Mutations in a nanobody designed against a predicted transcriptional regulator from Budvicia aquatica

Target sequence: MVRCYLSRMMGERKLKIADVSRATKLPRSTITMLYKETAAQVDFSVVEKLCHYFECHIGDLFEYQRTPSHEQWIREKGRKVTKKLGYWTMHGD

Starting nanobody sequence: DVQLQASGGGSVQAGGSLRLSCVASQNISGINTLGWYRQVPGSQRERVALILGERITYAGSVEGRFTISRDNAKNSIYLQMNNLKPEDSAVYYCRAFYGDIYWGQGTQVTVSS

In silico complex, binder last:
């Protein structure tokens, strides 16, 4: 899946959706969908403007996270995967 | 559009101090992204200090020596530069982001040993 880290970047700077929308002149709906990770598409112009605004690279905003492989799941099932989590996890805490 | 006018550069000996000023053409109280950058001829412009929202960040090479500030009543941004080193010699630019990037003209800082 593709993760969008806009909410984390905004939280670190104590920025609200309205602040980002005003500063970038992007619609609030655009910022909201990226913030909530509900966007299915994003224009490159939006990405460029956010990178200019945050002074970051596109890889700071988005990350492709692989679905856990069958091999990784088998290695981790004895330690990490639990019924309570209701999903696959590949990370130790 | 935001027009920015930087000033306060000059020549100083190592260990000295300078204060750069940048005056904006419009009210900056609604602008949450303001910074100072510097450039040596033949190199890319580099970030020195940035205000973004409530967070202030500095380049590692200037942290503890430089302080960025703003005075919304004067539509001004400042860079206080203490304990200056020869490697701080550059043209310094102020920058604002408001819809787009806006740059000041730049002010020369020269630090001699």
């Amino acid at each position: 899946m593709v993760r969008c880290y806009l909410s984390r970047m905004m939280g670190e700077r104590k920025l609200k959706i309205a602040d980002v929308s005003r500063a970038t002149k992007l619609p609030r709906s655009t910022i909201t969908m990226l913030y909530k990770e509900t966007a299915a598409q994003v224009d490159f112009s939006v990405v460029e403007k956010l990178c200019h605004y945050f002074e970051c690279h596109i890889g700071d905003l988005f990350e492709y996270q692989r679905t856990p492989s069958h091999e990784q799941w088998i290695r981790e099932k004895g330690r990490k995967v639990t019924k309570k989590l209701g999903y696959w996890t590949m990370h130790g805490d | 559009d935001v027009q920015l006018q930087a000033s306060g550069g000059g020549s100083v000996q190592a260990g000295g101090s300078l204060r750069l000023s940048c005056v904006a053409s419009q009210n900056i109280s609604g602008i949450n992204t303001l910074g100072w950058y510097r450039q040596v001829p033949g190199s890319q412009r580099e970030r020195v200090a940035l205000i973004l929202g409530e967070r202030i960040t500095y380049a590692g090479s200037v942290e503890g020596r430089f302080t960025i500030s703003r005075d919304n009543a004067k539509n001004s941004i400042y860079l206080q530069m203490n304990n200056l080193k020869p490697e701080d010699s550059a043209v310094y630019y102020c920058r604002a982001f408001y819809g787009d990037i806006y740059w000041g003209q730049g002010t020369q800082v020269t630090v001699s040993s």

The site comprised three mostly helical stretches of the target: Glu12 to Leu15, Asp19 to Lys25, and Lys49 to Glu55. In the starting binder, CDR1 met target Tyr53, CDR2 lay along target Arg13, and CDR3 reached from target Ala23 to His52. Binder Tyr37, Arg47 and Arg95 converged on target Glu55. Numbering is sequential along each chain, not by an antibody scheme.

All structures and effects described here were computed rather than measured, and may not reflect real binding. Each candidate carried binder mutations made on the parent, the best design at that point.

In predicted binding, the Gly53→Arg/Gly99→Pro candidate was severely impaired. It could not be placed reliably on the target. The backbone of Gly99 had hydrogen-bonded to target Ala23 and Lys49, an arrangement that proline, rigid and lacking an amide hydrogen, may disrupt. Arg53 could also have contributed.

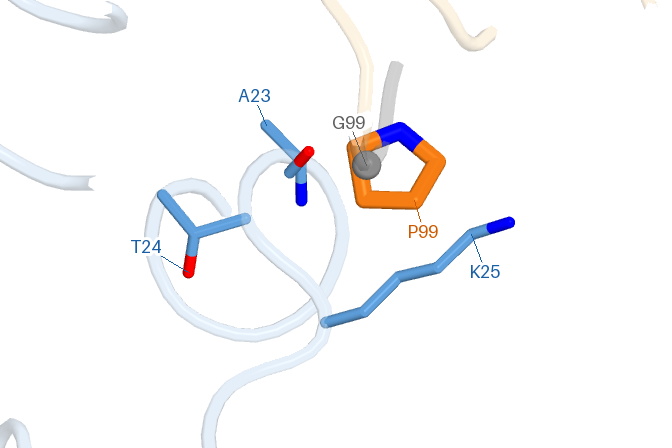
Gly99→Pro overlaid on the parent's pose, with the old residue gray, the new one orange, and target Ala23, Thr24 and Lys25 blue. These views use one predicted model apiece and draw its polar contacts as dashes; a bond that most other predictions lack is treated as absent in the text.

Leu50→Val/Leu52→Glu left the binder's predicted potency about the same. Val50 lost contact with target Glu55. Glu52 exchanged nonpolar packing for a salt bridge to target Arg13 and a hydrogen bond to target Tyr53, while nearby hydrogen bonds rearranged. Polar gains may have offset the lost packing, and the parent was kept.

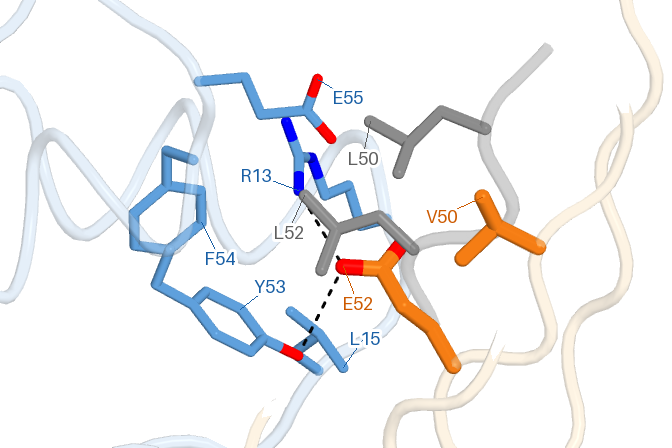
Leu50→Val/Leu52→Glu beside target Arg13, Tyr53, Phe54 and Glu55.

Candidate Gly53→Asp/Tyr98→Phe, modelled against the target, showed a loss in affinity. Gly53 had grazed target Arg13 and Leu15, and Tyr98 had rested on target Lys25. Without a dependable new complex, the effects of the added carboxylate and the missing hydroxyl could not be separated.

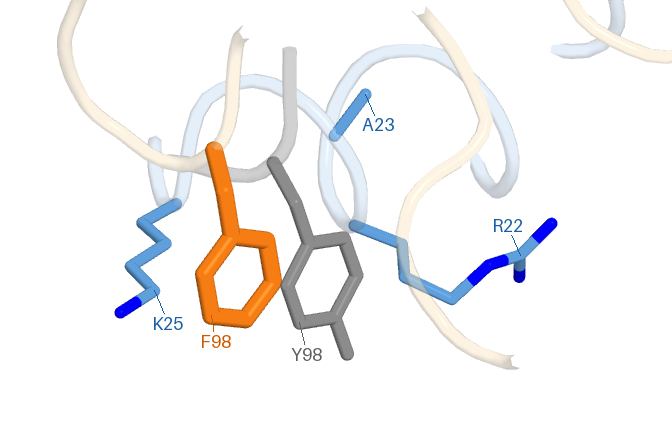
Tyr98→Phe near target Arg22, Ala23 and Lys25.

The binder was altered by Phe97→Tyr, and its predicted grip was thereby loosened. Phe97 had nestled among target Ala23, Thr24, Lys49, His52 and Tyr53. The candidate's placement was uncertain, but this niche may lack room or a partner for a hydroxyl.

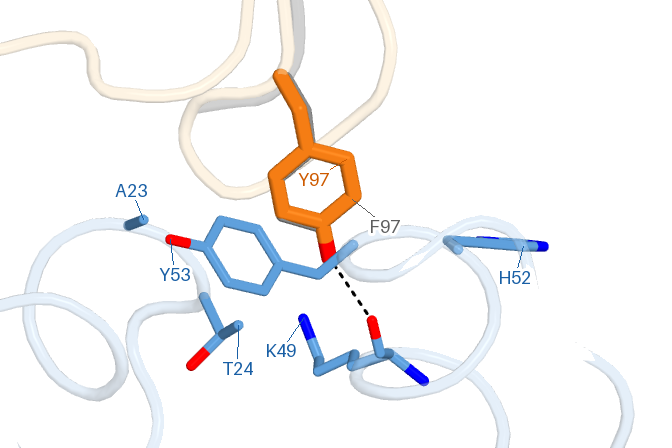
Phe97→Tyr among target Ala23, Thr24, Lys49, His52 and Tyr53.

In the modelled complex, Arg55→Leu/Tyr98→Asp was roughly affinity-neutral and was not retained. Leu55 still touched target Arg13, without the charge repulsion, but forfeited a salt bridge to target Glu12. Asp98 replaced packing against target Lys25 with a salt bridge, possibly balancing the exchange.

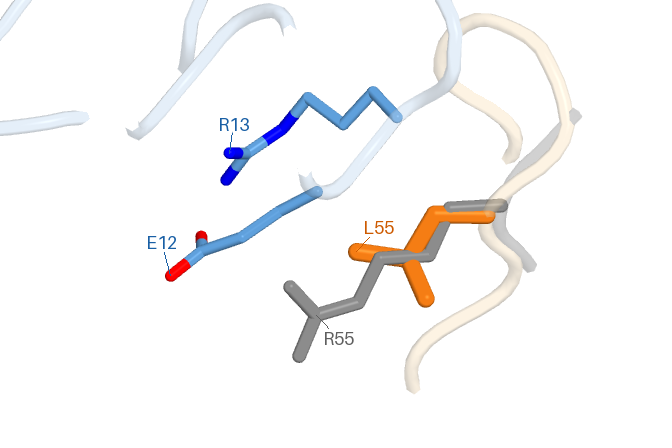
Arg55→Leu beside target Glu12 and Arg13.

In predicted binding, the Asn32→Gln/Gly99→Asn candidate was essentially unchanged, so the parent stood. Gln32 reached target Leu15 but lost the hydrogen bond to target Tyr53. Asn99 preserved glycine's backbone bonds, touched target Lys25 and added a hydrogen bond to target Lys49, suggesting that this position could accept a suitable side chain.

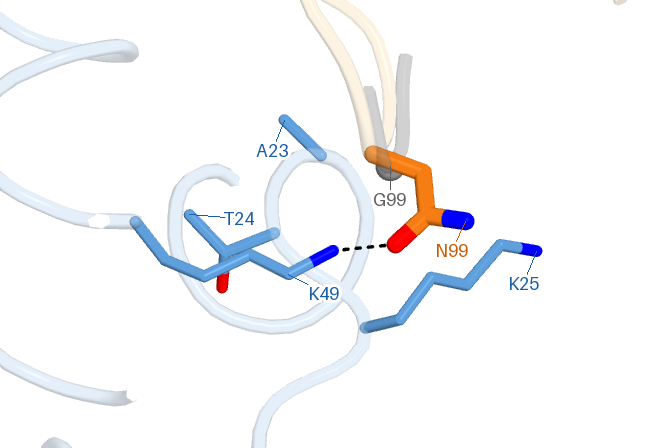
Gly99→Asn with target Ala23, Thr24, Lys25 and Lys49.

Leu50→Ile/Gly99→Arg rendered the binder less potent in predicted binding. No clear binding mode emerged. Arginine may have been repelled by target Lys25 and Lys49, or the branching of isoleucine may have disturbed the contact that Leu50 made with target Glu55.

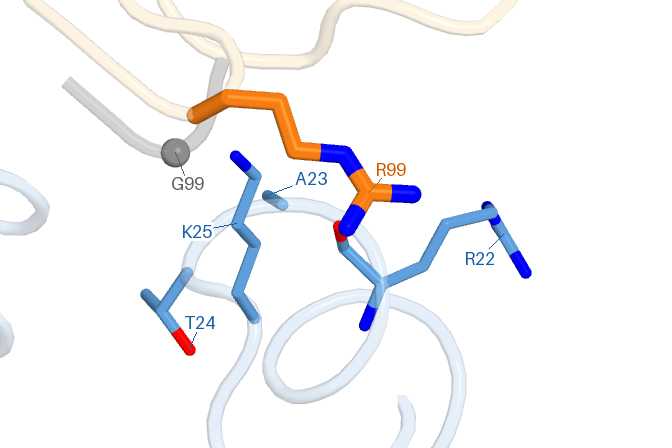
Gly99→Arg near target Arg22, Ala23, Thr24 and Lys25.

Candidate Asn32→Thr/Tyr98→Trp, modelled against the target, showed a large gain in affinity and became the parent. Thr32 kept the hydrogen bond and packing with target Tyr53 and also met target Leu15. Whereas Tyr98 had covered only target Lys25, the broader indole extended over Arg22 and Ala23 too. Binder Thr33 gained a hydrogen bond to the target backbone, and binder Arg95 lost one. Wider packing probably helped, although neither mutation was tested alone.

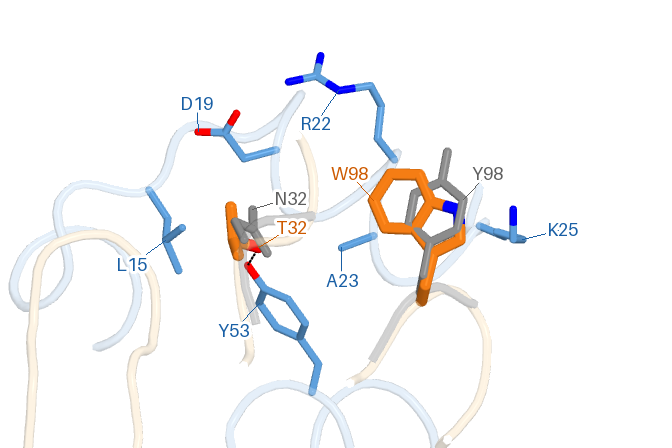
Asn32→Thr/Tyr98→Trp with target Leu15, Arg22, Ala23, Lys25 and Tyr53.

The binder was altered by Phe97→Gln, which greatly loosened its predicted grip. The ring had contacted target Ala23, Thr24, His52 and Tyr53, and without it the binder found no well-defined position. A flexible polar amide was presumably a poor substitute for that flat nonpolar surface.

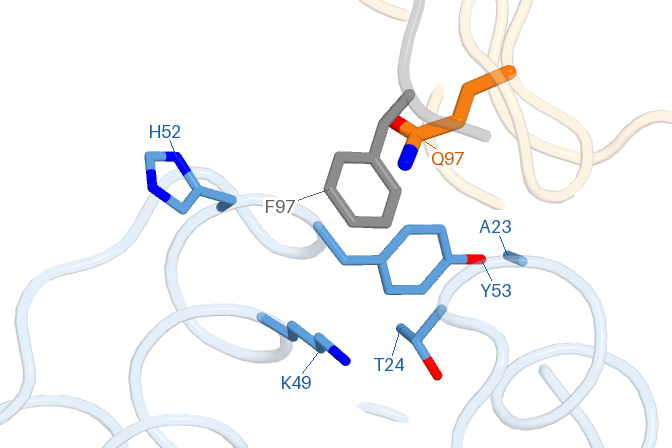
Phe97→Gln among target Ala23, Thr24, His52 and Tyr53.

Glu54→Asn/Phe97→Ile was computed to be a strongly affinity-reducing change. The resulting geometry was unreliable. Asn54 removed a negative charge beside target Lys14, and Ile97 removed the ring beside target His52 and Tyr53; either loss could have mattered.

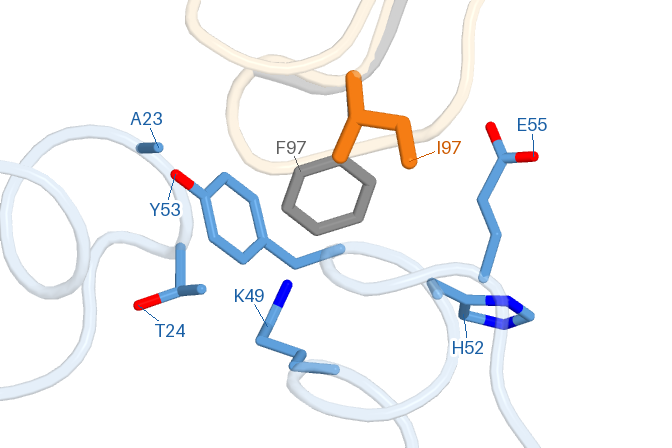
Phe97→Ile overlaid on the parent's pose, near target Ala23, Thr24, His52 and Tyr53.

In predicted binding, the Leu52→Ile candidate was improved, and it was carried forward. Ile52 maintained contact with target Arg13, Tyr53 and Phe54 and also reached target Glu55, against which binder Arg95 no longer packed. Because leucine and isoleucine are isomers, the benefit probably came from shape, with branching nearer the backbone fitting this surface better.

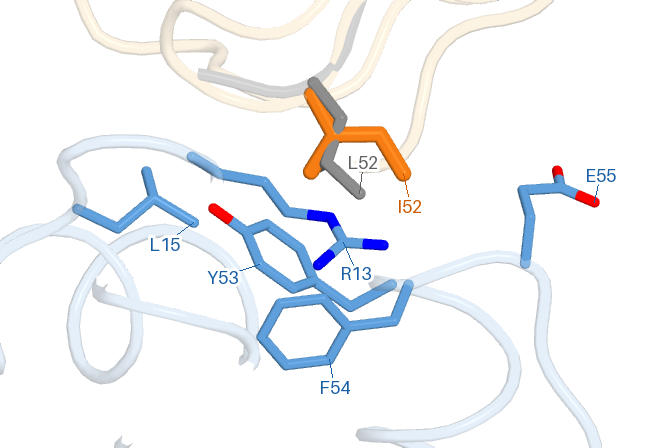
Leu52→Ile beside target Arg13, Tyr53, Phe54 and Glu55.

Leu50→Ile/Gly53→Glu rendered the binder far less potent in predicted binding. Ile50 still touched target Glu55. Glu53 formed a salt bridge with target Arg22 and contacted target Leu15 and Tyr53, but lay near the like charge of target Asp19. Binder Thr32 meanwhile lost its hold on that same leucine and tyrosine, suggesting that the new contacts displaced more valuable ones.

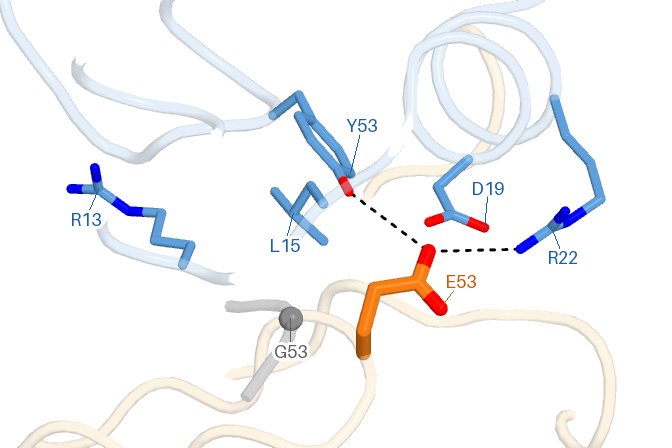
Gly53→Glu with target Leu15, Asp19, Arg22 and Tyr53.

Candidate Thr32→Ile/Phe97→Trp showed a large loss in computed affinity. It yielded no trustworthy complex. Isoleucine lacked the hydroxyl with which Thr32 had bonded to target Tyr53, and tryptophan may have overfilled the niche occupied by Phe97.

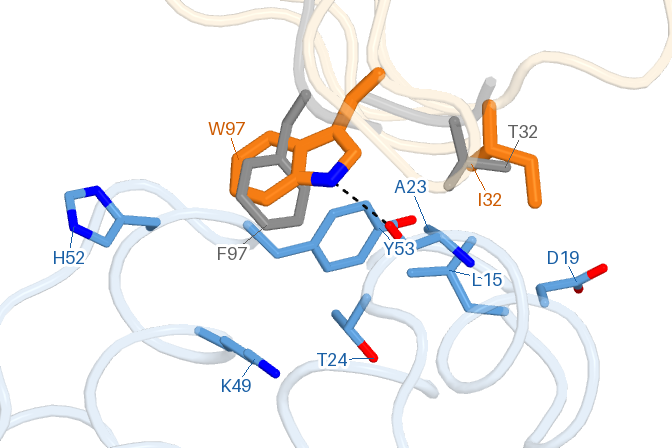
Thr32→Ile/Phe97→Trp with target Leu15, Ala23, Thr24, His52 and Tyr53.

The binder was altered by Ile52→Val/Gly53→Arg, and its expected grip became much looser. Its orientation was uncertain. The shorter valine may have weakened packing around target Tyr53 and Phe54, while arginine put bulk and positive charge where glycine had brushed target Arg13.

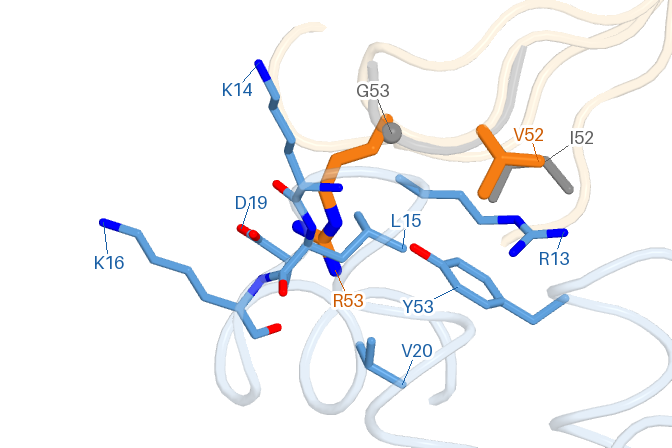
Ile52→Val/Gly53→Arg overlaid on the parent's pose, near target Arg13, Leu15, Asp19 and Tyr53.

Gly99→Leu was predicted to be a strongly affinity-reducing change. No convincing arrangement was obtained. Since asparagine had been accommodated earlier, size alone seemed an unlikely cause. Leucine's side chain could not hydrogen-bond to target Lys49 and may have upset the backbone pairing with target Ala23.

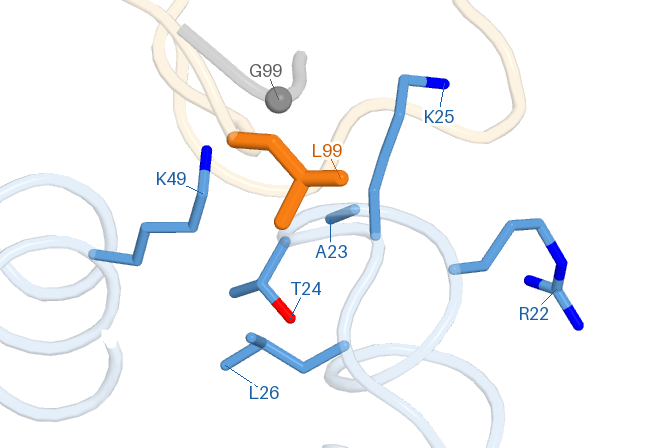
Gly99→Leu overlaid on the parent's pose, near target Ala23, Lys25 and Lys49.

In predicted binding, the Gly53→Ser/Arg55→Tyr candidate was severely impaired. Ser53 touched target Leu15 and bonded to the backbone of target Arg13, but binder Glu54 lost its own backbone bond there and binder Thr32 lost its packing. Tyr55 stayed against target Arg13 without the salt bridge to target Glu12. Even a small side chain at position 53 may have unsettled its neighbors.

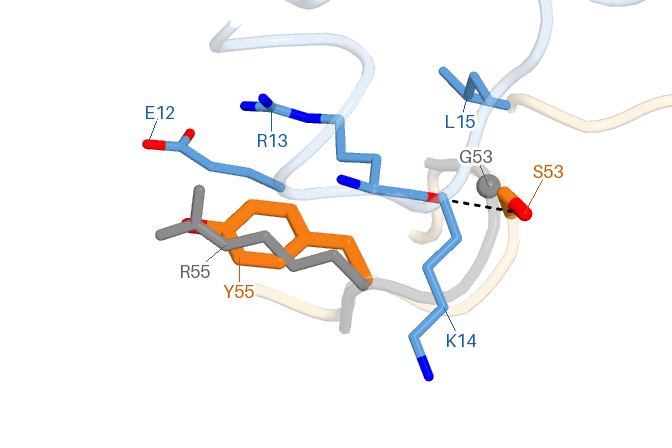
Gly53→Ser/Arg55→Tyr beside target Glu12, Arg13, Lys14 and Leu15.

Trp98→Asp/Ile101→Val lowered the binder's predicted potency. Val101 remained against target His52, while Asp98 traded the indole's packing across target Arg22, Ala23 and Lys25 for a salt bridge to that lysine. An ion pair may have been worth less than the broad contact, though the smaller valine could have contributed.

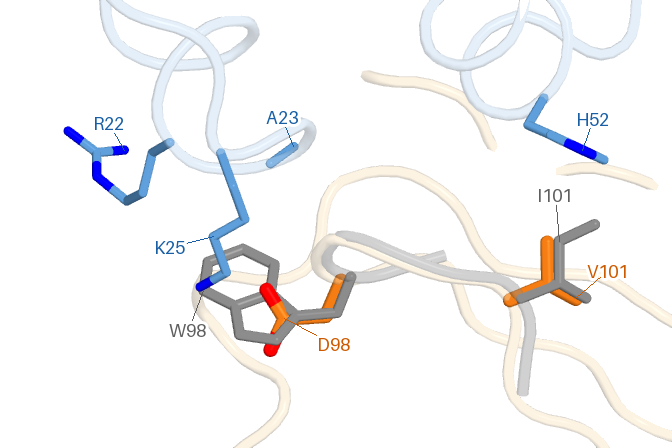
Trp98→Asp/Ile101→Val with target Arg22, Ala23, Lys25 and His52.

Candidate Gly53→Gln/Arg55→Gly, modelled against the target, showed a large loss in affinity. Gln53 lay against target Arg13 and Leu15 and hydrogen-bonded to target Asp19. Gly55 gave up the salt bridge to target Glu12 and most of the contact with target Arg13. That loss, or the added bulk at position 53, may have outweighed the new interactions.

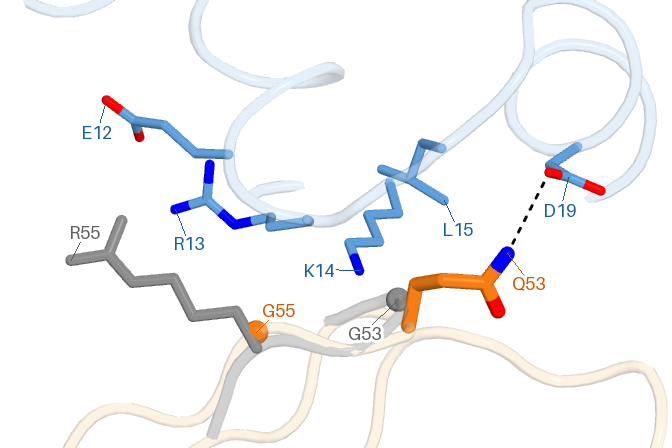
Gly53→Gln/Arg55→Gly beside target Glu12, Arg13, Leu15 and Asp19.

The best design overall carried Asn32→Thr/Leu52→Ile/Tyr98→Trp. It was predicted to bind far better than the starting nanobody, with moderate confidence in the modelled interface.

Final nanobody sequence: DVQLQASGGGSVQAGGSLRLSCVASQNISGITTLGWYRQVPGSQRERVALIIGERITYAGSVEGRFTISRDNAKNSIYLQMNNLKPEDSAVYYCRAFWGDIYWGQGTQVTVSS

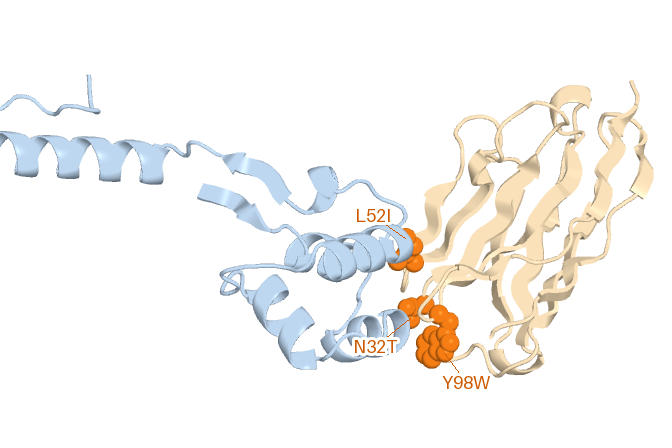
The whole final complex, with the target pale blue, the binder pale orange, and binder Thr32, Ile52 and Trp98 as orange spheres.

Taken together, the predictions favored closely fitted packing around target Tyr53 and Ala23. On the binder, this meant a small hydrogen-bonding threonine at 32, isoleucine at 52, phenylalanine at 97 and a broad aromatic ring at 98, with the contributions of 32 and 98 unresolved. Polar contacts surrounded this core: binder Tyr37, Arg47 and Arg95, which were never varied, engaged target Glu55, and binder Arg55 paired with target Glu12. The backbones of binder Glu54 and Gly99 bonded to target Arg13 and Ala23, respectively.

The predictions disfavored replacing binder Phe97, even with tyrosine, and preferred glycine or possibly asparagine at 99 to leucine, proline or arginine. They also favored keeping Gly53, although every substitution there came with a second mutation. Extra salt bridges or hydrogen bonds brought no predicted gain when existing packing or backbone pairing was lost alongside them.